# Side-chain changes in a nanobody against the ribonuclease P protein

A phenylalanine stands on a short helix near the N-terminus of the ribonuclease P protein component from Alteromonadales, offering an aromatic surface in a protein rich in lysine and arginine. The binder facing it is a nanobody. Every structure and binding outcome described here comes from computation, and none from measurement.

Target sequence: MGENSFSRELRLLTPTHFEFVFKNATPAVSPNLTLLARHNDSPNPRLGITVAKKRVKKAHDRNRIKRIVRESFRNHQQSLPNIDIVVVGKSGLDKLSNQELFLVLSKLWKKLAKRCEKSQ

Starting nanobody: QVQLQESGGGLVQAGGSLRLSCAASGTNFRILLFGWYRQAPGKERELVASIYNPTSTDYADSVKGRFTISRDNAKNTVYLQMNSLKPEDTAVYYCAVLAPFLSRRFEVDEYWGQGTQVTVSS

A model of the two together, with the target as the first chain:
């Protein structure tokens, strides 16, 4: 607890949270990850992650991916608008190295921020 | 669960136009995002265009102003209007969709068509 515990106010946890985003999202697409985002009424950006067992079979790999996504989100948090973001894992995601994941995510956060600024 | 059928590919002269279509069918699905991708021989598959809703579209820089993506939700169909075609647009074009499993909360997956060849002669 304490060390890097992801604050609950920054998390999208329920089907209702995810459905809010799904109803009217701005996407940022890459081969192995798609981010879906929608402006919220919160003072913070918030993050939800879905990585299907069908796509990433080993629990360790799913946990690794989620850890990296959360760390990358925290590192870019100040540059993001107040949007709810759902990260969707796609085919081949488990084959990316930690470095490749950080690089892809860095590009996707920036793309998303730019697109959400324009859609206001 | 979701089956995709592309159509509209073929051979066309440079400067010409083609319209690709992709119809989605199946049970227990809802489509969040349609995408068109392409893969030229020896190259990696790249995103060409995507559409979430009429105001949430995205295009590769190489096709902006020439290609237009649109969707018909009543028919679960996506279109790619390709104008001012160039030889470098030659590729297999794939339709893909992002759709949740309606019977499984939170799970979202991506489904792919078989592809349709577009060849642009100089």
């Amino acid at each position: 607890m304490g060390e890097n515990s992801f604050s609950r106010e920054l998390r999208l946890l329920t089907p209702t949270h995810f459905e809010f985003v799904f109803k009217n999202a701005t996407p940022a697409v890459s081969p192995n990850l798609t981010l879906l985002a929608r402006h919220n009424d919160s003072p913070n950006p918030r993050l939800g992650i879905t990585v299907a067992k069908k796509r990433v079979k080993k629990a360790h790999d799913r946990n690794r991916i989620k850890r990296i996504v959360r760390e990358s989100f925290r590192n870019h948090q100040q540059s993001l608008p107040n949007i709810d973001i759902v990260v969707v894992g796609k085919s081949g995601l488990d084959k990316l190295s930690n470095q490749e994941l950080f690089l892809v995510l860095s590009k996707l956060w920036k793309k998303l921020a730019k697109r959400c600024e324009k859609s206001q | 669960q979701v089956q995709l059928q592309e159509s509209g590919g073929g051979l066309v002269q440079a400067g010409g136009s083609l319209r690709l279509s992709c119809a989605a069918s199946g049970t227990n699905f809802r489509i969040l995002l349609f995408g068109w991708y392409r893969q030229a021989p020896g190259k990696e598959r790249e995103l060409v265009a995507s559409i979430y809703n009429p105001t949430s579209t995205d295009y590769a820089d190489s096709v902006k102003g020439r290609f237009t993506i649109s969707r018909d939700n009543a028919k679960n169909t996506v279109y790619l209007q390709m104008n001012s075609l160039k030889p470098e647009d030659t590729a297999v074009y794939y339709c893909a969709v992002l759709a949740p499993f309606l019977s499984r909360r939170f799970e979202v997956d991506e489904y792919w068509g078989q592809g349709t060849q577009v060849t642009v002669s100089s």

Numbering runs sequentially along each chain and follows no antibody scheme. At the start, the binder's L32 and V108 rest against that phenylalanine, target F22. The binder's R30 pairs with target E19, while its acidic residues reach target K54, R55, K90 and K111. All changes are in the binder, and each mutant is built on the running best and compared with it.

## S50V+T57P

In the S50V+T57P mutant, predicted binding is stronger than in the starting design. In CDR2, S50 only grazes target V29, whereas valine gives it a nonpolar partner. Proline loses the backbone hydrogen bond from T57 to target R115, but the neighbouring binder S56 now bonds to that arginine. Either change could be responsible, and both carry forward.

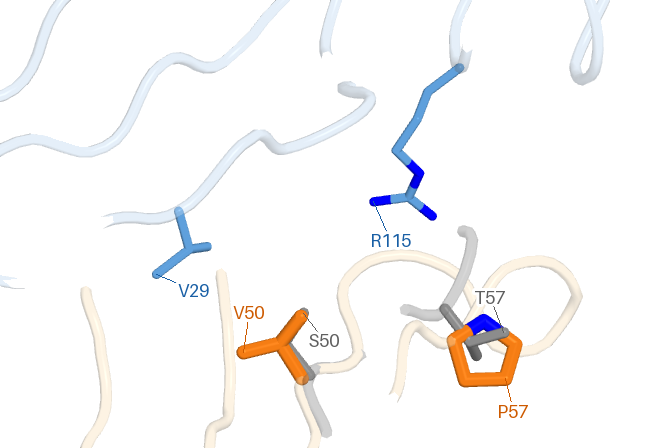
S50V+T57P beside target V29 and R115, with old side chains in gray, new ones in orange and target residues in blue. Here and below, any dashes link polar atoms that lie close in one sampled model; the discussion ignores those that don't recur across predictions.

## L32I+Y52A

With L32I+Y52A in place, predicted binding is about the same as for the running best. I32, in CDR1, keeps target F22 and adds L36. Alanine in CDR2 gives up the tyrosine's contact with L36 and its hydrogen bond to the F22 backbone, while binder N53 gains a backbone bond with target A25. These exchanges may cancel, and the pair is not kept.

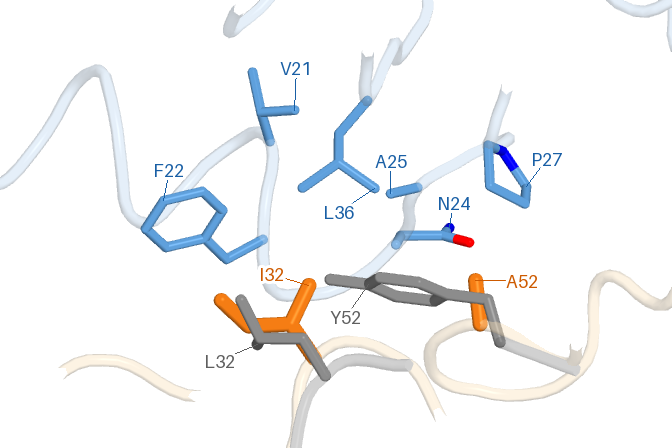
L32I+Y52A near target F22, A25, P27 and L36.

## L32I+Y52A+L98W

The L32I+Y52A+L98W mutant is expected to bind more tightly than the running best. Since the first two changes are neutral together, the gain points to the CDR3 tryptophan, at least in their company. L98 touches target T34, whereas W98 lies against K90, whose long aliphatic stem suits a broad ring. The binder resettles, and its framework Y37 forms hydrogen bonds to target K90 and the P31 backbone. All three changes carry forward.

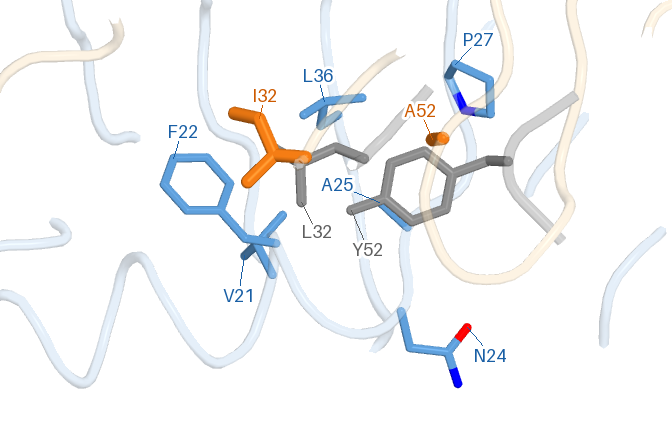
The L32I+Y52A portion of the mutant, near target F22, A25, P27 and L36.

## A52S+T55G+W98L

A52S+T55G+W98L is modelled as a worse binder than the running best. S52 adds a hydrogen bond to the target A25 backbone, and binder position 55 makes no lasting contact in either form. Leucine at 98 trades target K90 for T34 and V88, and the bonds from binder Y37 disappear. This reverses the previous gains in contact, making the lost tryptophan the likeliest cause.

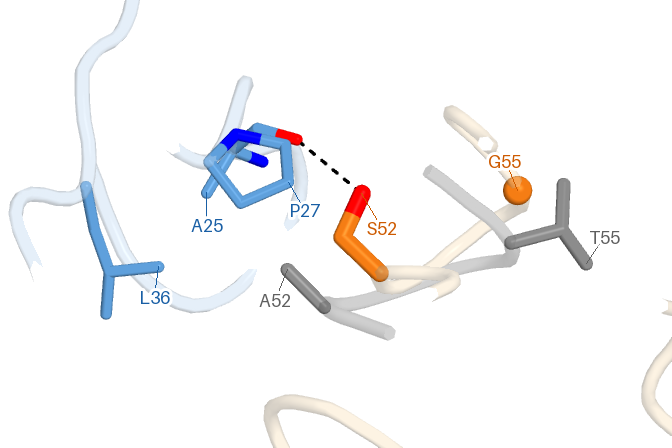
A52S+T55G beside target A25, P27 and L36.

## A99V+E107Y

A99V+E107Y tightens the predicted hold on the target relative to the running best. E107, in CDR3, merely brushes target T50 and K53, whereas tyrosine settles against K53, plausibly using its ring to cover the lysine's stem. Position 99 stays clear of the target, but valine could reshape the loop, since binder L102 gains target P15 and F18, and W98 gains V88. The credit cannot be divided, and both changes carry forward.

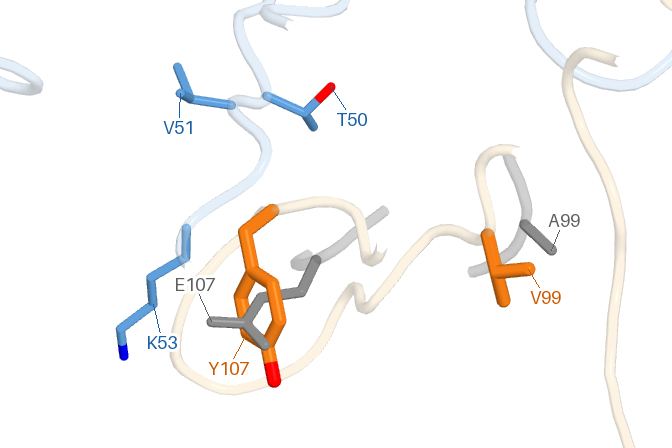
A99V+E107Y near target T50, V51 and K53.

## P100Q+L102V+E110L

In the P100Q+L102V+E110L mutant, predicted binding is weaker than in the running best. Q100 keeps target F22 and adds a hydrogen bond to E19, but the shorter V102 leaves the helix face formed by P15, F18, E19 and F22. Leucine cannot reproduce the salt bridge from E110 to target R55 or its hydrogen bonds to S91. The binder shifts, and either CDR3 loss could explain the decline.

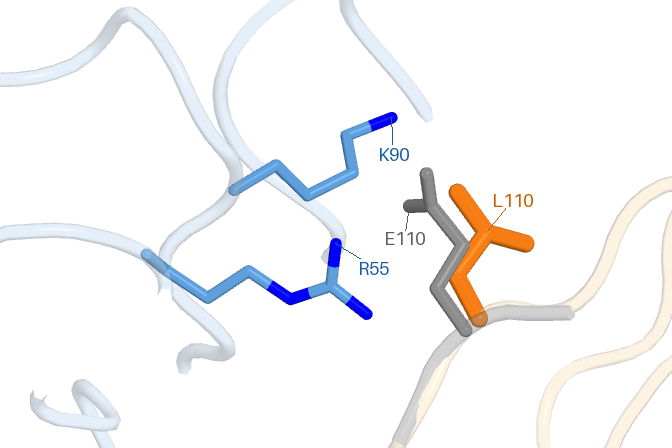
E110L beside target R55 and K90, with the old binder superposed on the new pose.

## P54G+Y59G

With P54G+Y59G in place, computed binding roughly matches the running best. Glycine at 54 exchanges the proline's contact with target N24 for a backbone hydrogen bond with A25. Y59 only skims target V29 and K111, so little is lost with its ring. These CDR2 side chains appear dispensable, but the running best stands.

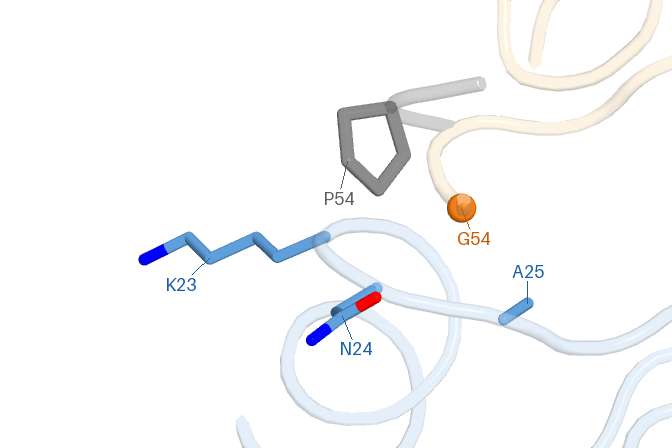
P54G beside target K23, N24 and A25.

## Y107K+E110K

The Y107K+E110K mutant is expected to bind far less tightly than the running best. K107 loses the tyrosine's contact with target K53. K110 puts a positive charge beside target R55, where glutamate forms a salt bridge. Adding lysines opposite this basic loop probably replaces attraction with repulsion.

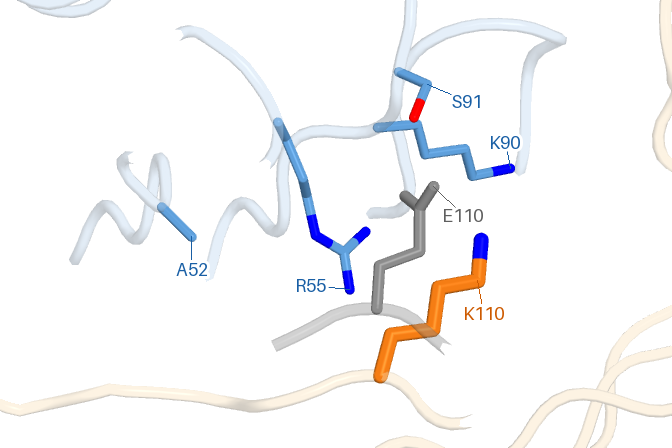
E110K near target A52, R55, K90 and S91.

## S56N+P57T+D58E

S56N+P57T+D58E is modelled as a worse binder than the running best. N56 adds a hydrogen bond to target N24 but leaves P27, while T57 retains the backbone bond to R115 that proline now makes. D58 forms salt bridges with target K111 and R115; the longer glutamate keeps that to K111, but loses the other and its contact with P27. Charge alone may not suffice here.

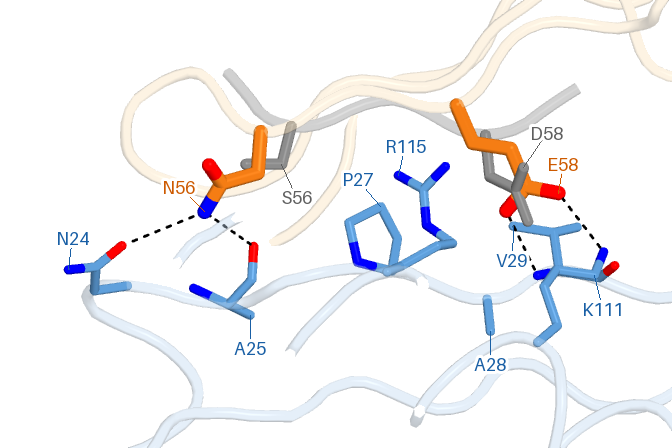
S56N+D58E near target N24, A25, P27, K111 and R115.

## S56F+D58E+F106Y

S56F+D58E+F106Y greatly loosens the predicted hold relative to the running best. F56 lies against target T26 and P27 but cannot supply the serine's hydrogen bond to A25. E58 retains the salt bridges and loses target P27 and V29. In CDR3, F106 nestles among target L13, T14, P15 and F18, whereas tyrosine leaves L13 and T14 and bonds to E19. Its hydroxyl may draw the ring out of place, though any of the changes could contribute.

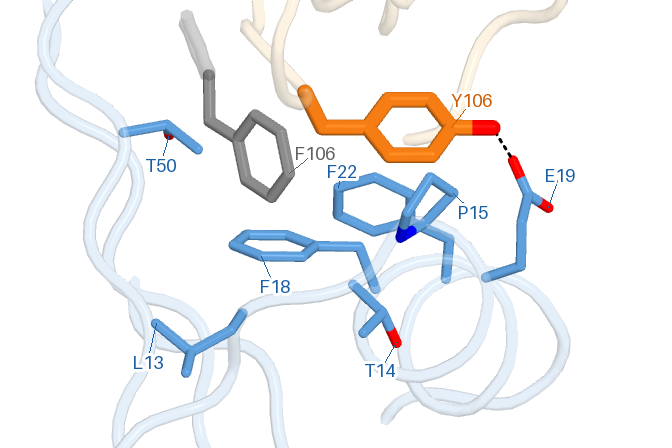
F106Y among target L13, T14, P15, F18, E19 and F22.

## P57K+W98F+E110Y

In the P57K+W98F+E110Y mutant, predicted binding is much weaker than in the running best. K57 loses the backbone bond to target R115. The smaller F98 touches target T34 and V88 but misses K90, and the binder moves, losing the bonds from its Y37. Y110 still hydrogen-bonds to target R55 and S91, yet a neutral ring cannot preserve the salt bridge.

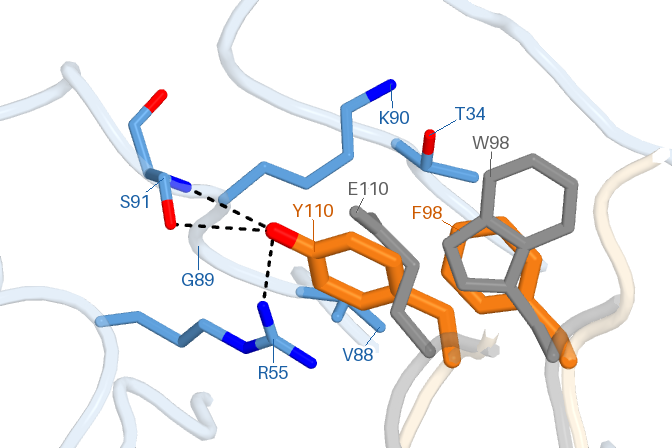
W98F+E110Y near target T34, R55, V88, K90 and S91, with the old binder superposed on the new pose.

## W98I+F106M

With W98I+F106M in place, computed binding is far weaker than for the running best. Isoleucine reaches target T34 instead of V88 and K90, and methionine makes no persistent contact where F106 meets the start of the target helix. Both replacements are hydrophobic, which suggests that ring size and shape matter at one or both positions.

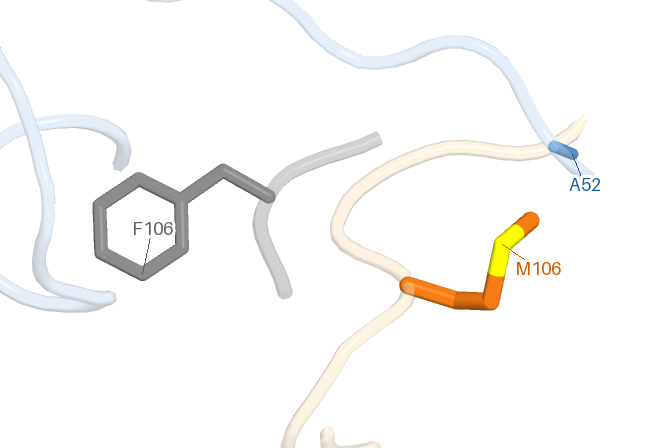
F106M and target A52, with the old binder superposed on the new pose.

## D58E+Y107R

The D58E+Y107R mutant is expected to bind much less tightly than the running best. E58 keeps the salt bridge to target K111 but loses that to R115. R107 leaves target K53 and only grazes A52. Like lysine before it, arginine seems poorly suited to this basic neighbourhood, although neither is tested alone.

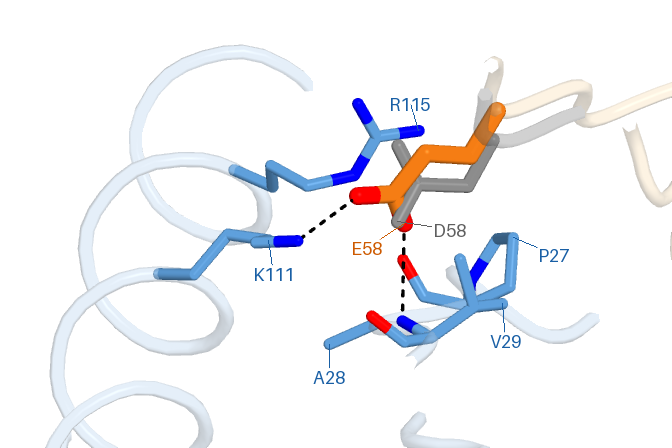
D58E near target P27, A28, V29, K111 and R115.

## R30F+D58E+W98L

R30F+D58E+W98L is modelled as a worse binder than the running best. In CDR1, phenylalanine exchanges the salt bridge to target E19 for contact with F22 and K23. E58 now pairs with target R115 but not K111, and L98 again abandons K90 for T34. Because the latter changes also appear in other weaker mutants, the effect of F30 remains unresolved.

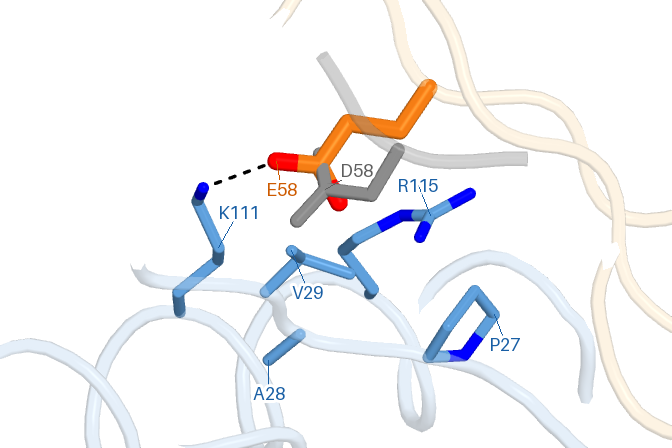
D58E beside target P27, V29, K111 and R115.

## I32G+Y107W

I32G+Y107W loosens the predicted hold relative to the running best. Tryptophan keeps target K53 and extends to V51 and R62, so its own contacts do not explain the decline. Glycine removes the side chain resting on target F22, and binder R30 loses its salt bridge to E19. A more flexible CDR1 may be the cause, though a cost from the larger ring cannot be excluded.

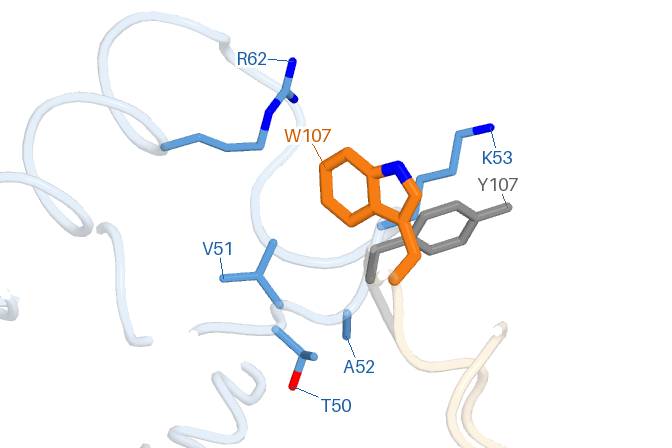
Y107W near target V51, A52, K53 and R62.

## The final design

The best design overall is the one reached with A99V+E107Y, carrying L32I+S50V+Y52A+T57P+L98W+A99V+E107Y. It is predicted to bind far better than the starting nanobody, and its interface is modelled with confidence.

Final sequence: QVQLQESGGGLVQAGGSLRLSCAASGTNFRIILFGWYRQAPGKERELVAVIANPTSPDYADSVKGRFTISRDNAKNTVYLQMNSLKPEDTAVYYCAVWVPFLSRRFYVDEYWGQGTQVTVSS

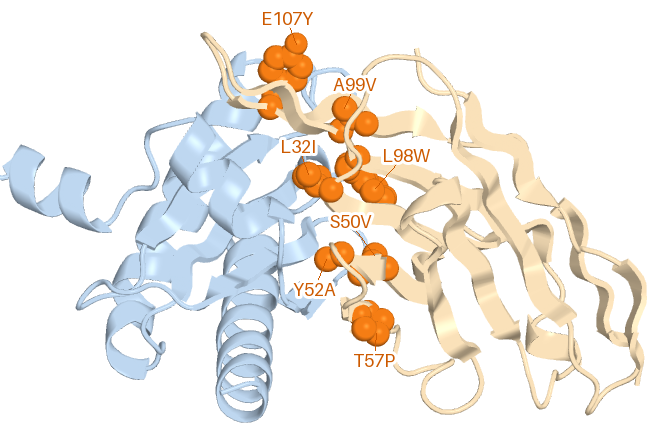
The final complex, with the target in pale blue, the binder in pale orange and side chains that differ from the start as orange spheres.

## What the target asks of a binder

The predictions favor nonpolar cover for the target helix bearing P15, F18 and F22, supplied by binder I32, P100, L102 and F106, and for target P27 and V29, supplied by binder V50. They favor aromatic rings against target lysines, with W98 at K90 and Y107 at K53. They also favor well-placed acids, with binder D58 between target K111 and R115, and binder E110 at target R55 and S91. Binder positions 54 and 59 appear tolerant.

The changes to avoid are positive charge at binder 107 or 110, loss of the acid at 110, smaller side chains at 32, 98 or 102, replacement of F106, and glutamate at 58. These changes are tested in combinations, so the evidence is firmest for keeping W98 and more tentative for any other single position.